# Nanobody design against a transporter from the Pseudomonas syringae group

Target transporter sequence, possibly a single domain: MKWYPILGVFTLAIMVGANAADKVEVSNLTVTDTASGKIHYIQGTAHNVSGAPLGFVALTFKLYDSEDNVVGNALAVGQGIGTNENYKFSTGTTLEFSRVELSSIETQ

Starting nanobody, numbered sequentially along the chain: QLQLVESGGGLVQAGGSLRLSCTASGSTGPMGWFRQGPGKEREFVAYILSGFGPTYYADSVKGRFTISRDNAKNTLYLQMNSLKSEDTAVYYCAAVPLGLDPTTVWGKGTRVTVSS

The predicted pose of the binder on its target:
Amino acid sequence: MKWYPILGVFTLAIMVGANAADKVEVSNLTVTDTASGKIHYIQGTAHNVSGAPLGFVALTFKLYDSEDNVVGNALAVGQGIGTNENYKFSTGTTLEFSRVELSSIETQ
Amino acid sequence: QLQLVESGGGLVQAGGSLRLSCTASGSTGPMGWFRQGPGKEREFVAYILSGFGPTYYADSVKGRFTISRDNAKNTLYLQMNSLKSEDTAVYYCAAVPLGLDPTTVWGKGTRVTVSS
């Protein structure tokens, strides 16, 4: 059985918005690949639930191999996200991994 | 493709100052500084959209650190003043490249040690 570096729905019920859950909710976290399989996209939706506009949202993801070693990070940055608006993020990596975890949310 | 090289790290006494630089091998979109302290996860420090801002800072560094960039030199700066032992970390430059490749690029980092 091969890893999920290609197409898949990772329903990560883990720690969605744990770092800033009262400001941003992250949903629909998925990983998709280019046709060549060289780039892996971490995609999803960050919803502004803070009650105010956010000028800046940074999502940091940790990437793990099949032995749960951290093999790297990925970063998605959104700007100018109005009250109750969605930021549909897509960030790429060439690192091979078997699991991705949202590790932090920074807002301003 | 795009490469980022940080410099300017070193050993400094608490209360001192350092200026970090990050030279990109080409034009970039927005850029930022992150850091990873001993036994900690990588955390946000500062972010700048363009050569003229806007800028964003972590609460822990506001008023002490200043991010800037010189687009003619493809260089990002972090002026760090009033350094504290809690600022000890490896500092990483990050950039979002322009064009079709949305992959965030990270530098290898530069080590800052703040001694008491």

All structures and changes in binding described here are computed predictions, not laboratory measurements.

## Trial 1: L49→R

Binder L49 rests against target Q79. L49→R is worth a look, because it is predicted to impair binding severely. The variant has no reliable placement on the target, which suggests that this site takes a neutral, nonpolar side chain more readily than a long, charged one. The starting design remains the baseline.

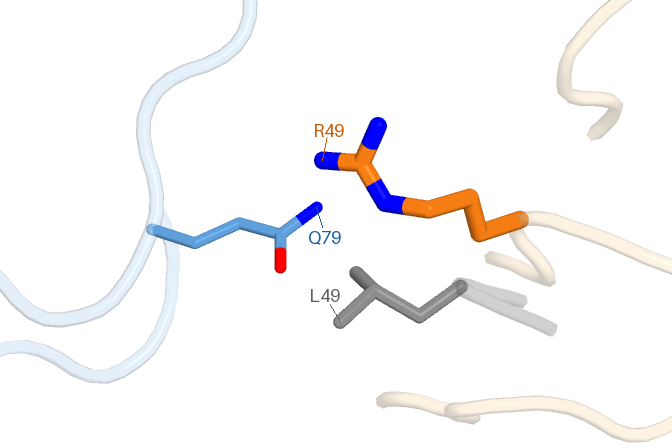
L49→R beside target Q79, with the old side chain in gray, the new one in orange and the target in blue. The close-ups each come from a single predicted structure, whose polar contacts are dashed; only those that persist from model to model count as bonds in the text.

## Trial 2: Y47→R

Here Y47→R is examined, replacing a ring that touches target F56 and V77. Predicted binding is greatly diminished, and no dependable complex emerges. These hydrophobic neighbors probably offer nothing to compensate for burying a charge. Y47 stays.

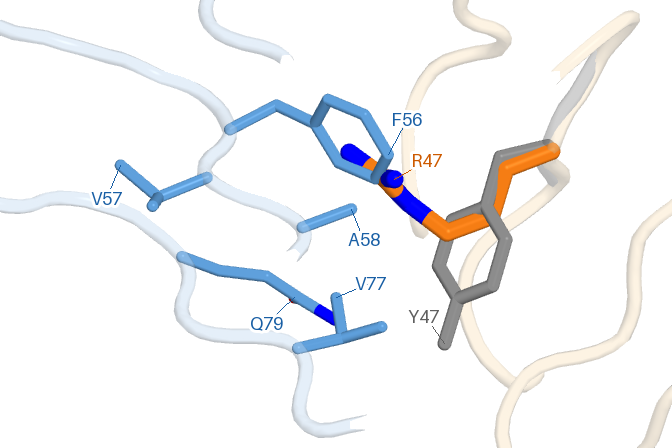
Y47→R, laid onto the baseline's pose, with target F56, V57, A58, V77 and Q79.

## Trial 3: T104→S

Binder T104 touches target L75 and hydrogen-bonds to its backbone. In the computed comparison, T104→S strengthens binding, and it enters the baseline. Serine keeps those contacts and adds a hydrogen bond to target T91, while its backbone bonds to that of target G92. Losing the methyl group may let the residue settle closer to the target's strands.

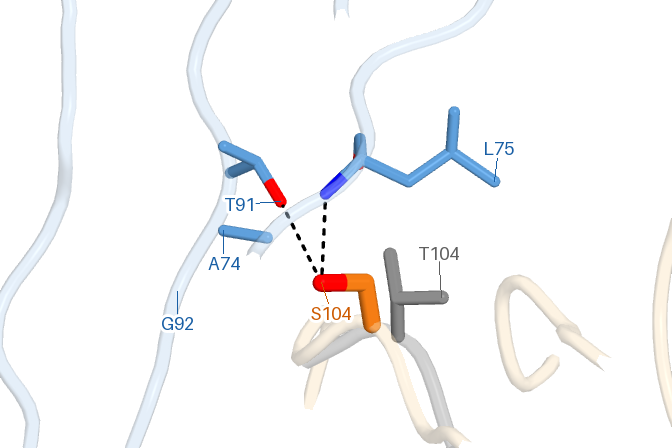
T104→S with target A74, L75, T91 and G92.

## Trial 4: V96→I + P97→L + D101→R

Binder V96 and P97 make no consistent target contact, and D101 only grazes target I39. The V96→I + P97→L + D101→R variant is predicted to be a stronger binder than the baseline, and all three edits are carried forward.

I96 now reaches target L75, and R101 hydrogen-bonds to target T32 and lies against target Y41. L97 still has no regular partner, and binder T103 loses touch with target T93. The longer side chains at 96 and 101 plausibly extend the interface, but no edit can be credited separately.

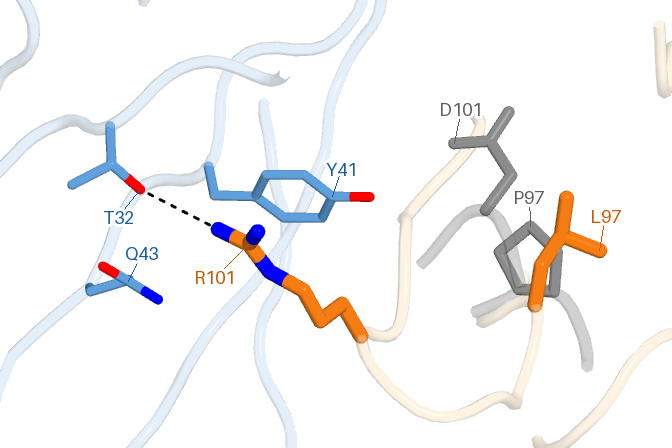
D101→R and P97→L, with the old binder laid onto the new pose, near target T32, Y41 and Q43.

## Trial 5: S104→Y

Binder S104 hydrogen-bonds with target L75, T91 and G92. S104→Y merits a look, because it is expected to impair binding sharply. No credible bound arrangement is found, probably because a ring cannot fit where serine sits so near the target's backbone. The baseline keeps S104.

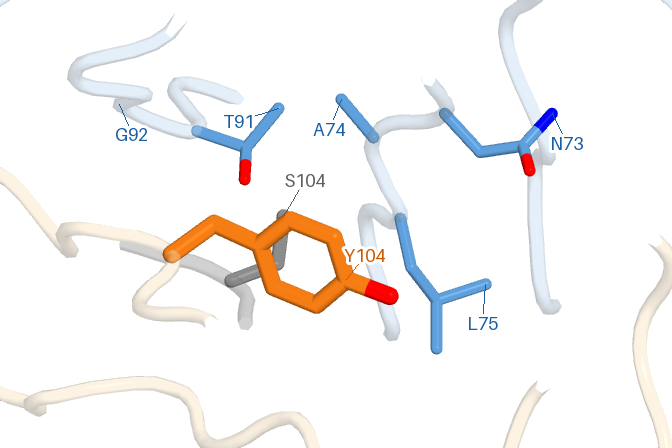
S104→Y with target N73, A74, L75, T91 and G92.

## Trial 6: L49→F

This trial examines L49→F, at the leucine touching target Q79. Modelled binding is enhanced, and the edit joins the baseline. F49 retains that contact and also reaches target F56 and V77, so the broader ring likely covers more hydrophobic surface, without the charge that arginine brings. The gain comes despite the loss of the hydrogen bond from binder R101 to target T32.

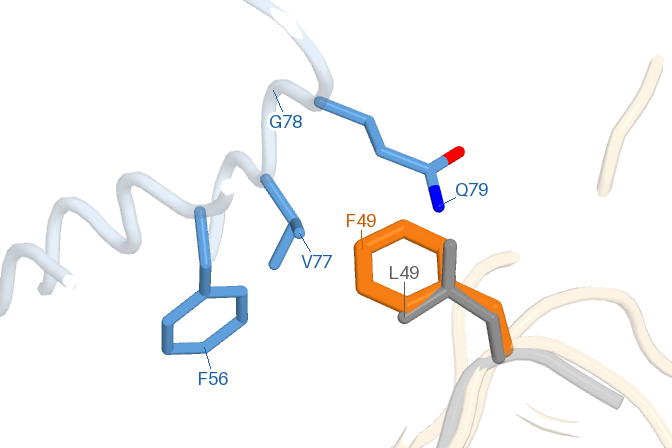
L49→F with target F56, V77, G78 and Q79.

## Trial 7: Y56→L

Binder Y56 lies against target G55, F56 and Q108 and hydrogen-bonds to the G55 backbone. Y56→L is predicted to weaken binding greatly, and the baseline is unchanged. The variant cannot be placed with any certainty. Leucine lacks both the flat ring and the hydroxyl, and either loss could be responsible.

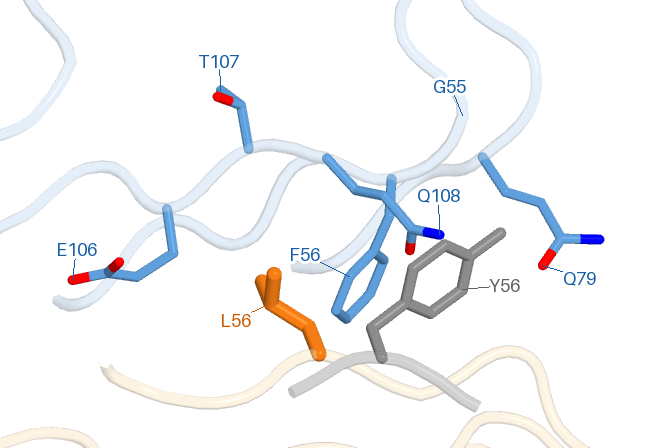
Y56→L with target G55, F56, Q79, E106 and Q108.

## Trial 8: A94→I

Binder A94 just brushes target L75. By the prediction's reckoning, the A94→I variant is a weaker binder than the baseline, so alanine stays.

I94 makes fuller contact with target L75, binder R42 meets target N73, and R101 regains its bond to target T32. However, binder I96 loses target L75, and F49 loses target F56 and V77. The added bulk appears to make its own contact at the expense of existing packing.

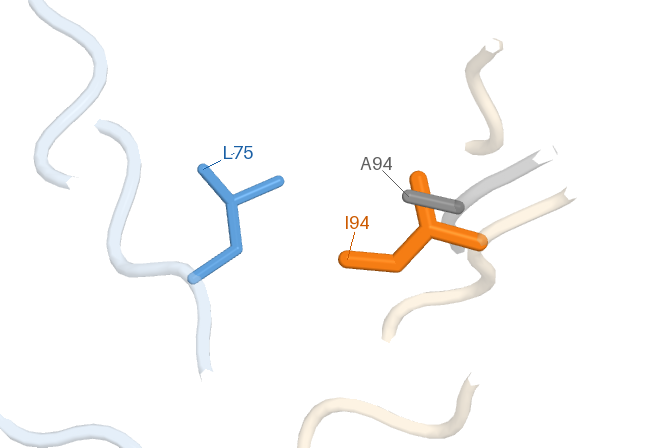
A94→I beside target L75.

## Trial 9: I96→R

Binder I96 sits against target L75. I96→R deserves attention, because it is predicted to impair binding heavily, leaving no trustworthy pose. A leucine surface is probably a poor partner for arginine's charged tip, and the extra length may also crowd the site. I96 is retained.

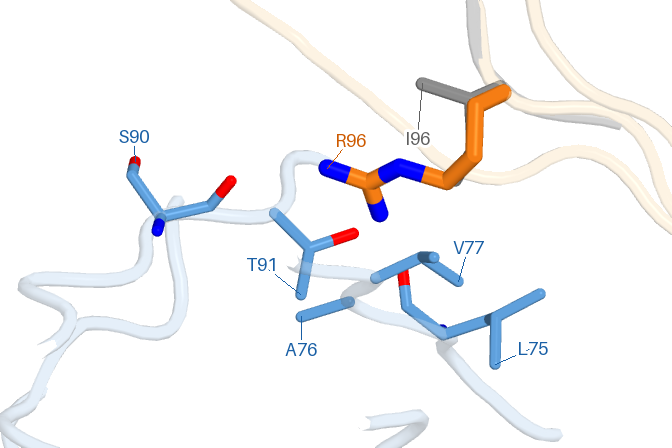
I96→R, laid onto the baseline's pose, with target L75, A76, V77, S90 and T91.

## Trial 10: S104→Q

Here S104→Q replaces the serine bonded to target L75, T91 and G92. Predicted binding is diminished, and the edit is dropped.

Q104 keeps the backbone pairing with target G92, bonds to it further and touches target A74, but gives up L75 and T91. Binder I96 also loses target L75. New contacts from binder E41, R42 and R101 to target K62, N73 and Y41, respectively, do not compensate. Polarity alone seems insufficient when the side chain is this long.

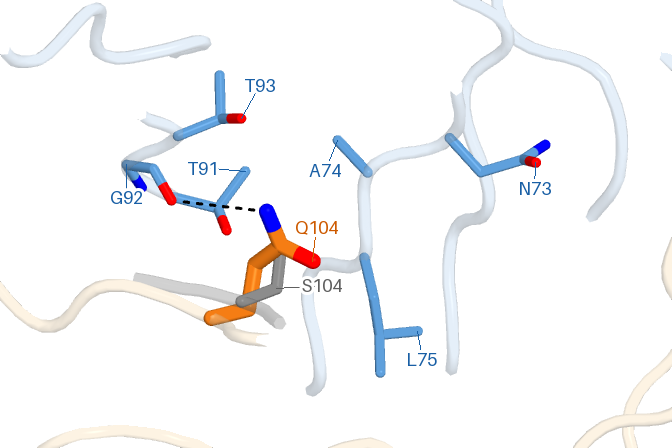
S104→Q with target N73, A74, L75, T91, G92 and T93.

## Trial 11: Y47→V

In the baseline, binder Y47 touches target F56, L75 and V77. The calculations predict that Y47→V strengthens binding, and it is carried forward.

Valine keeps only the F56 contact, but binder P30 now meets target V77, R42 meets target N73, and T103 meets target Y41. A smaller residue may allow the surrounding surfaces to close together while still, unlike arginine, suiting the hydrophobic patch.

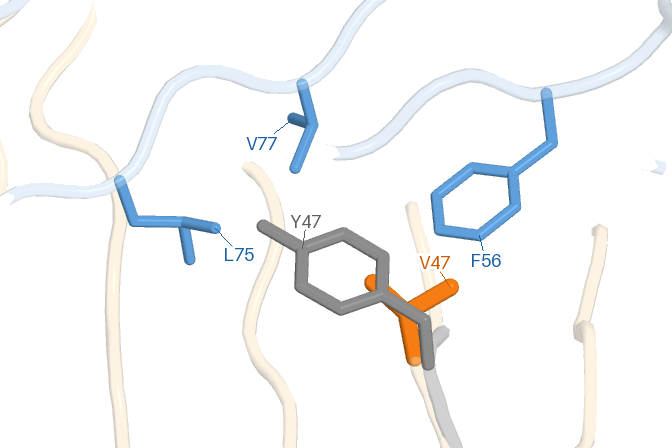
Y47→V with target F56, L75 and V77.

## Trial 12: P54→N

Binder P54 makes only glancing contact with target Q79. As modelled, the P54→N variant is about as good a binder as the baseline, which keeps proline. Both N54 and binder Y56 gain hydrogen bonds to target Q79. These may simply replace bonds to water, yielding little net benefit.

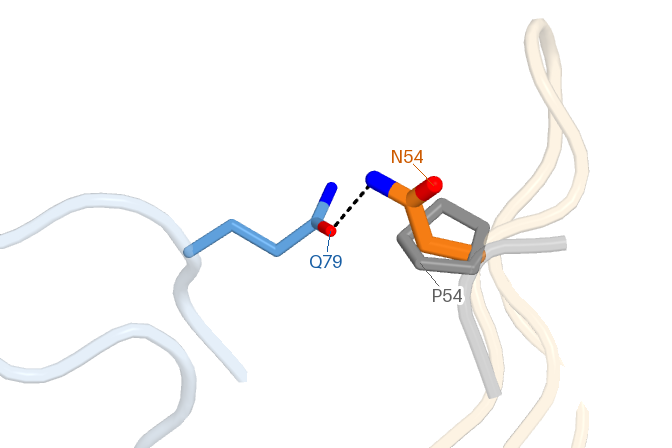
P54→N beside target Q79.

## Trial 13: F52→D

Binder F52 has no lasting contact with the target. F52→D is worth noting, because this large chemical change hardly moves predicted binding. Aspartate finds no partner either, so the position probably lies outside the interface. The edit is not kept.

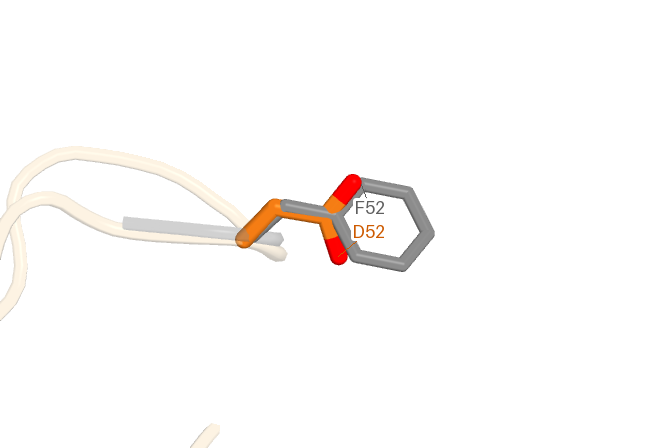
F52→D, with no target residue close enough to be drawn.

## Trial 14: G29→Y

Here G29→Y is examined, at a glycine with no regular target partner. Computed binding is greatly diminished, and G29 stays.

Y29 does not engage the target either. Binder T103 loses target Y41 while R101 regains its bond to target T32, but these shifts do not readily explain so large a drop. The loop may need a backbone shape that glycine adopts more easily.

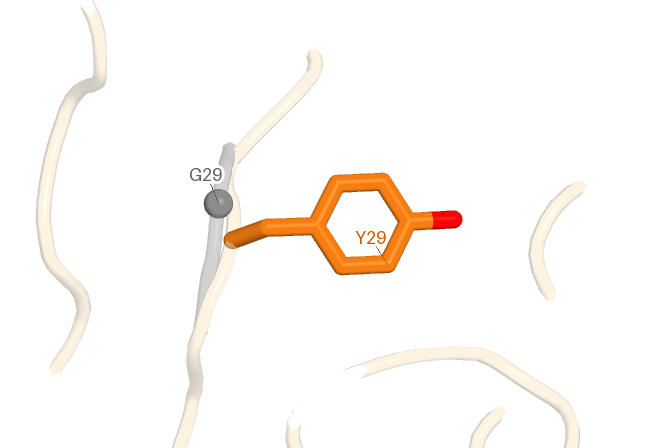
G29→Y, with no target residue near enough to show.

## Trial 15: S104→M

Binder S104 still bonds with target L75, T91 and G92. In the predictions, S104→M weakens binding drastically, and serine is kept. The variant has no well-defined position on the target. Methionine is flexible, but it is probably too long for this site, and it has no hydroxyl to offer.

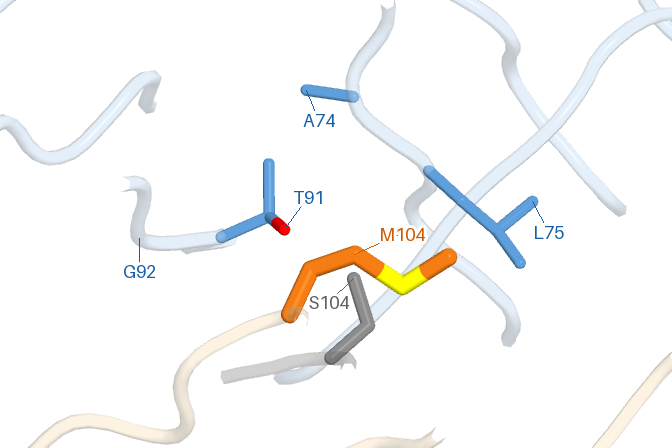
S104→M with target A74, L75, T91 and G92.

## Trial 16: T103→E

Binder T103 lies against target Y41 and G92. The T103→E variant is expected to bind about as well as the baseline, and it is not adopted. Glutamate keeps target G92 and exchanges Y41 for I39. The trade appears even, perhaps because the charged end can remain in water.

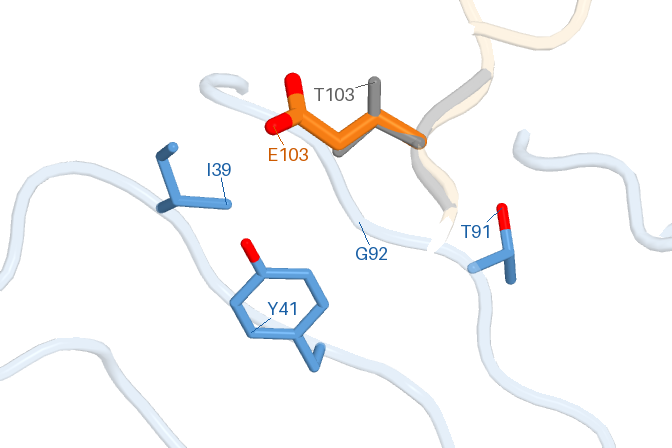
T103→E with target I39, Y41, T91 and G92.

## Trial 17: P30→V + P102→H + T103→L

Binder P30 touches target V77, P102 shares a backbone hydrogen bond with target G92, and T103 touches target Y41 and G92. P30→V + P102→H + T103→L is of interest, because it impairs predicted binding even though most contacts survive. The baseline stands.

V30 and H102 keep their predecessors' contacts, while L103 touches target I39, G92 and T93 and leaves Y41. Binder R101 swaps its packing against target Y41 for a hydrogen bond from its own backbone. Removing the prolines may loosen the loops, or the lost Y41 packing may matter, but this trial cannot separate the causes.

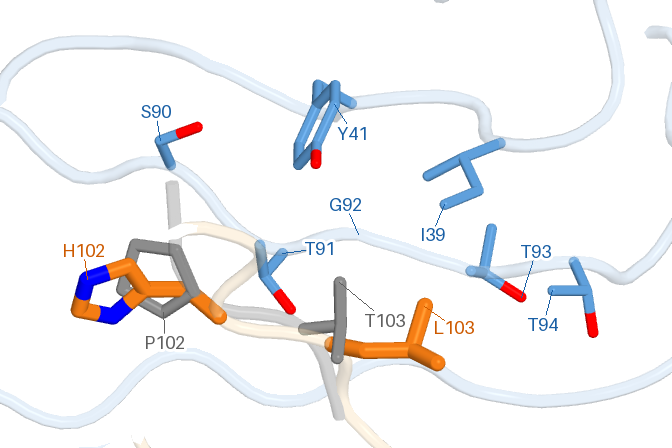
T103→L and P102→H with target I39, Y41 and S90 through T94.

## Trial 18: S104→I

This trial examines S104→I, removing the serine that bonds with target L75, T91 and G92. Predicted binding is sharply diminished, no convincing complex results, and serine stays. Isoleucine branches next to the backbone as threonine does, but is larger and lacks a hydroxyl, so it likely both crowds the site and sacrifices hydrogen bonding.

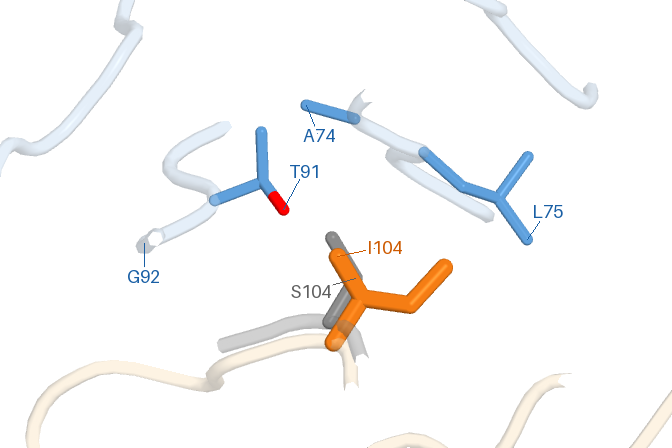
S104→I with target A74, L75, T91 and G92.

## The resulting design

The best design carries Y47→V + L49→F + V96→I + P97→L + D101→R + T104→S. It is predicted to bind far better than the starting nanobody, and its interface is modelled with confidence.

Final sequence: QLQLVESGGGLVQAGGSLRLSCTASGSTGPMGWFRQGPGKEREFVAVIFSGFGPTYYADSVKGRFTISRDNAKNTLYLQMNSLKSEDTAVYYCAAILLGLRPTSVWGKGTRVTVSS

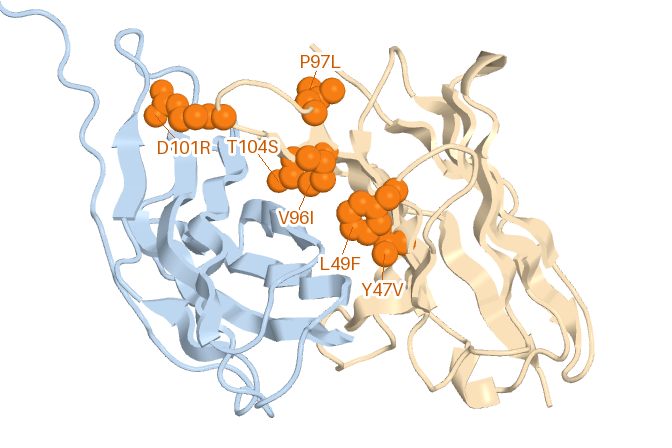
The whole final complex, with the target in pale blue, the binder in pale orange and side chains that differ from the start as orange spheres.

## What this target wants from a binder

The predictions favor well-fitted nonpolar cover over target F56, L75 and V77. On the binder, that means an aromatic ring at 49, a compact valine at 47 and an aliphatic residue such as isoleucine at 96, alongside P30, F34 and F44. At 56, they prefer tyrosine, which both packs and bonds to the backbone of target G55.

Serine is the best residue tried at binder 104, where it links target L75, T91 and G92. Nearby, binder R101 and T103 cover target Y41, and the P102 backbone pairs with target G92. The interface also includes a salt bridge from binder E41 to target K62 and hydrogen bonds from binder Y57 and W106 to target Q108 and N73, respectively, though no edit tests them.

The single edits at binder 52, 54 and 103 make little predicted difference. The predictions argue against arginine at 47, 49 or 96, leucine at 56, extra bulk at 29 or 94, the combined edits at 30, 102 and 103, and side chains larger than serine at 104.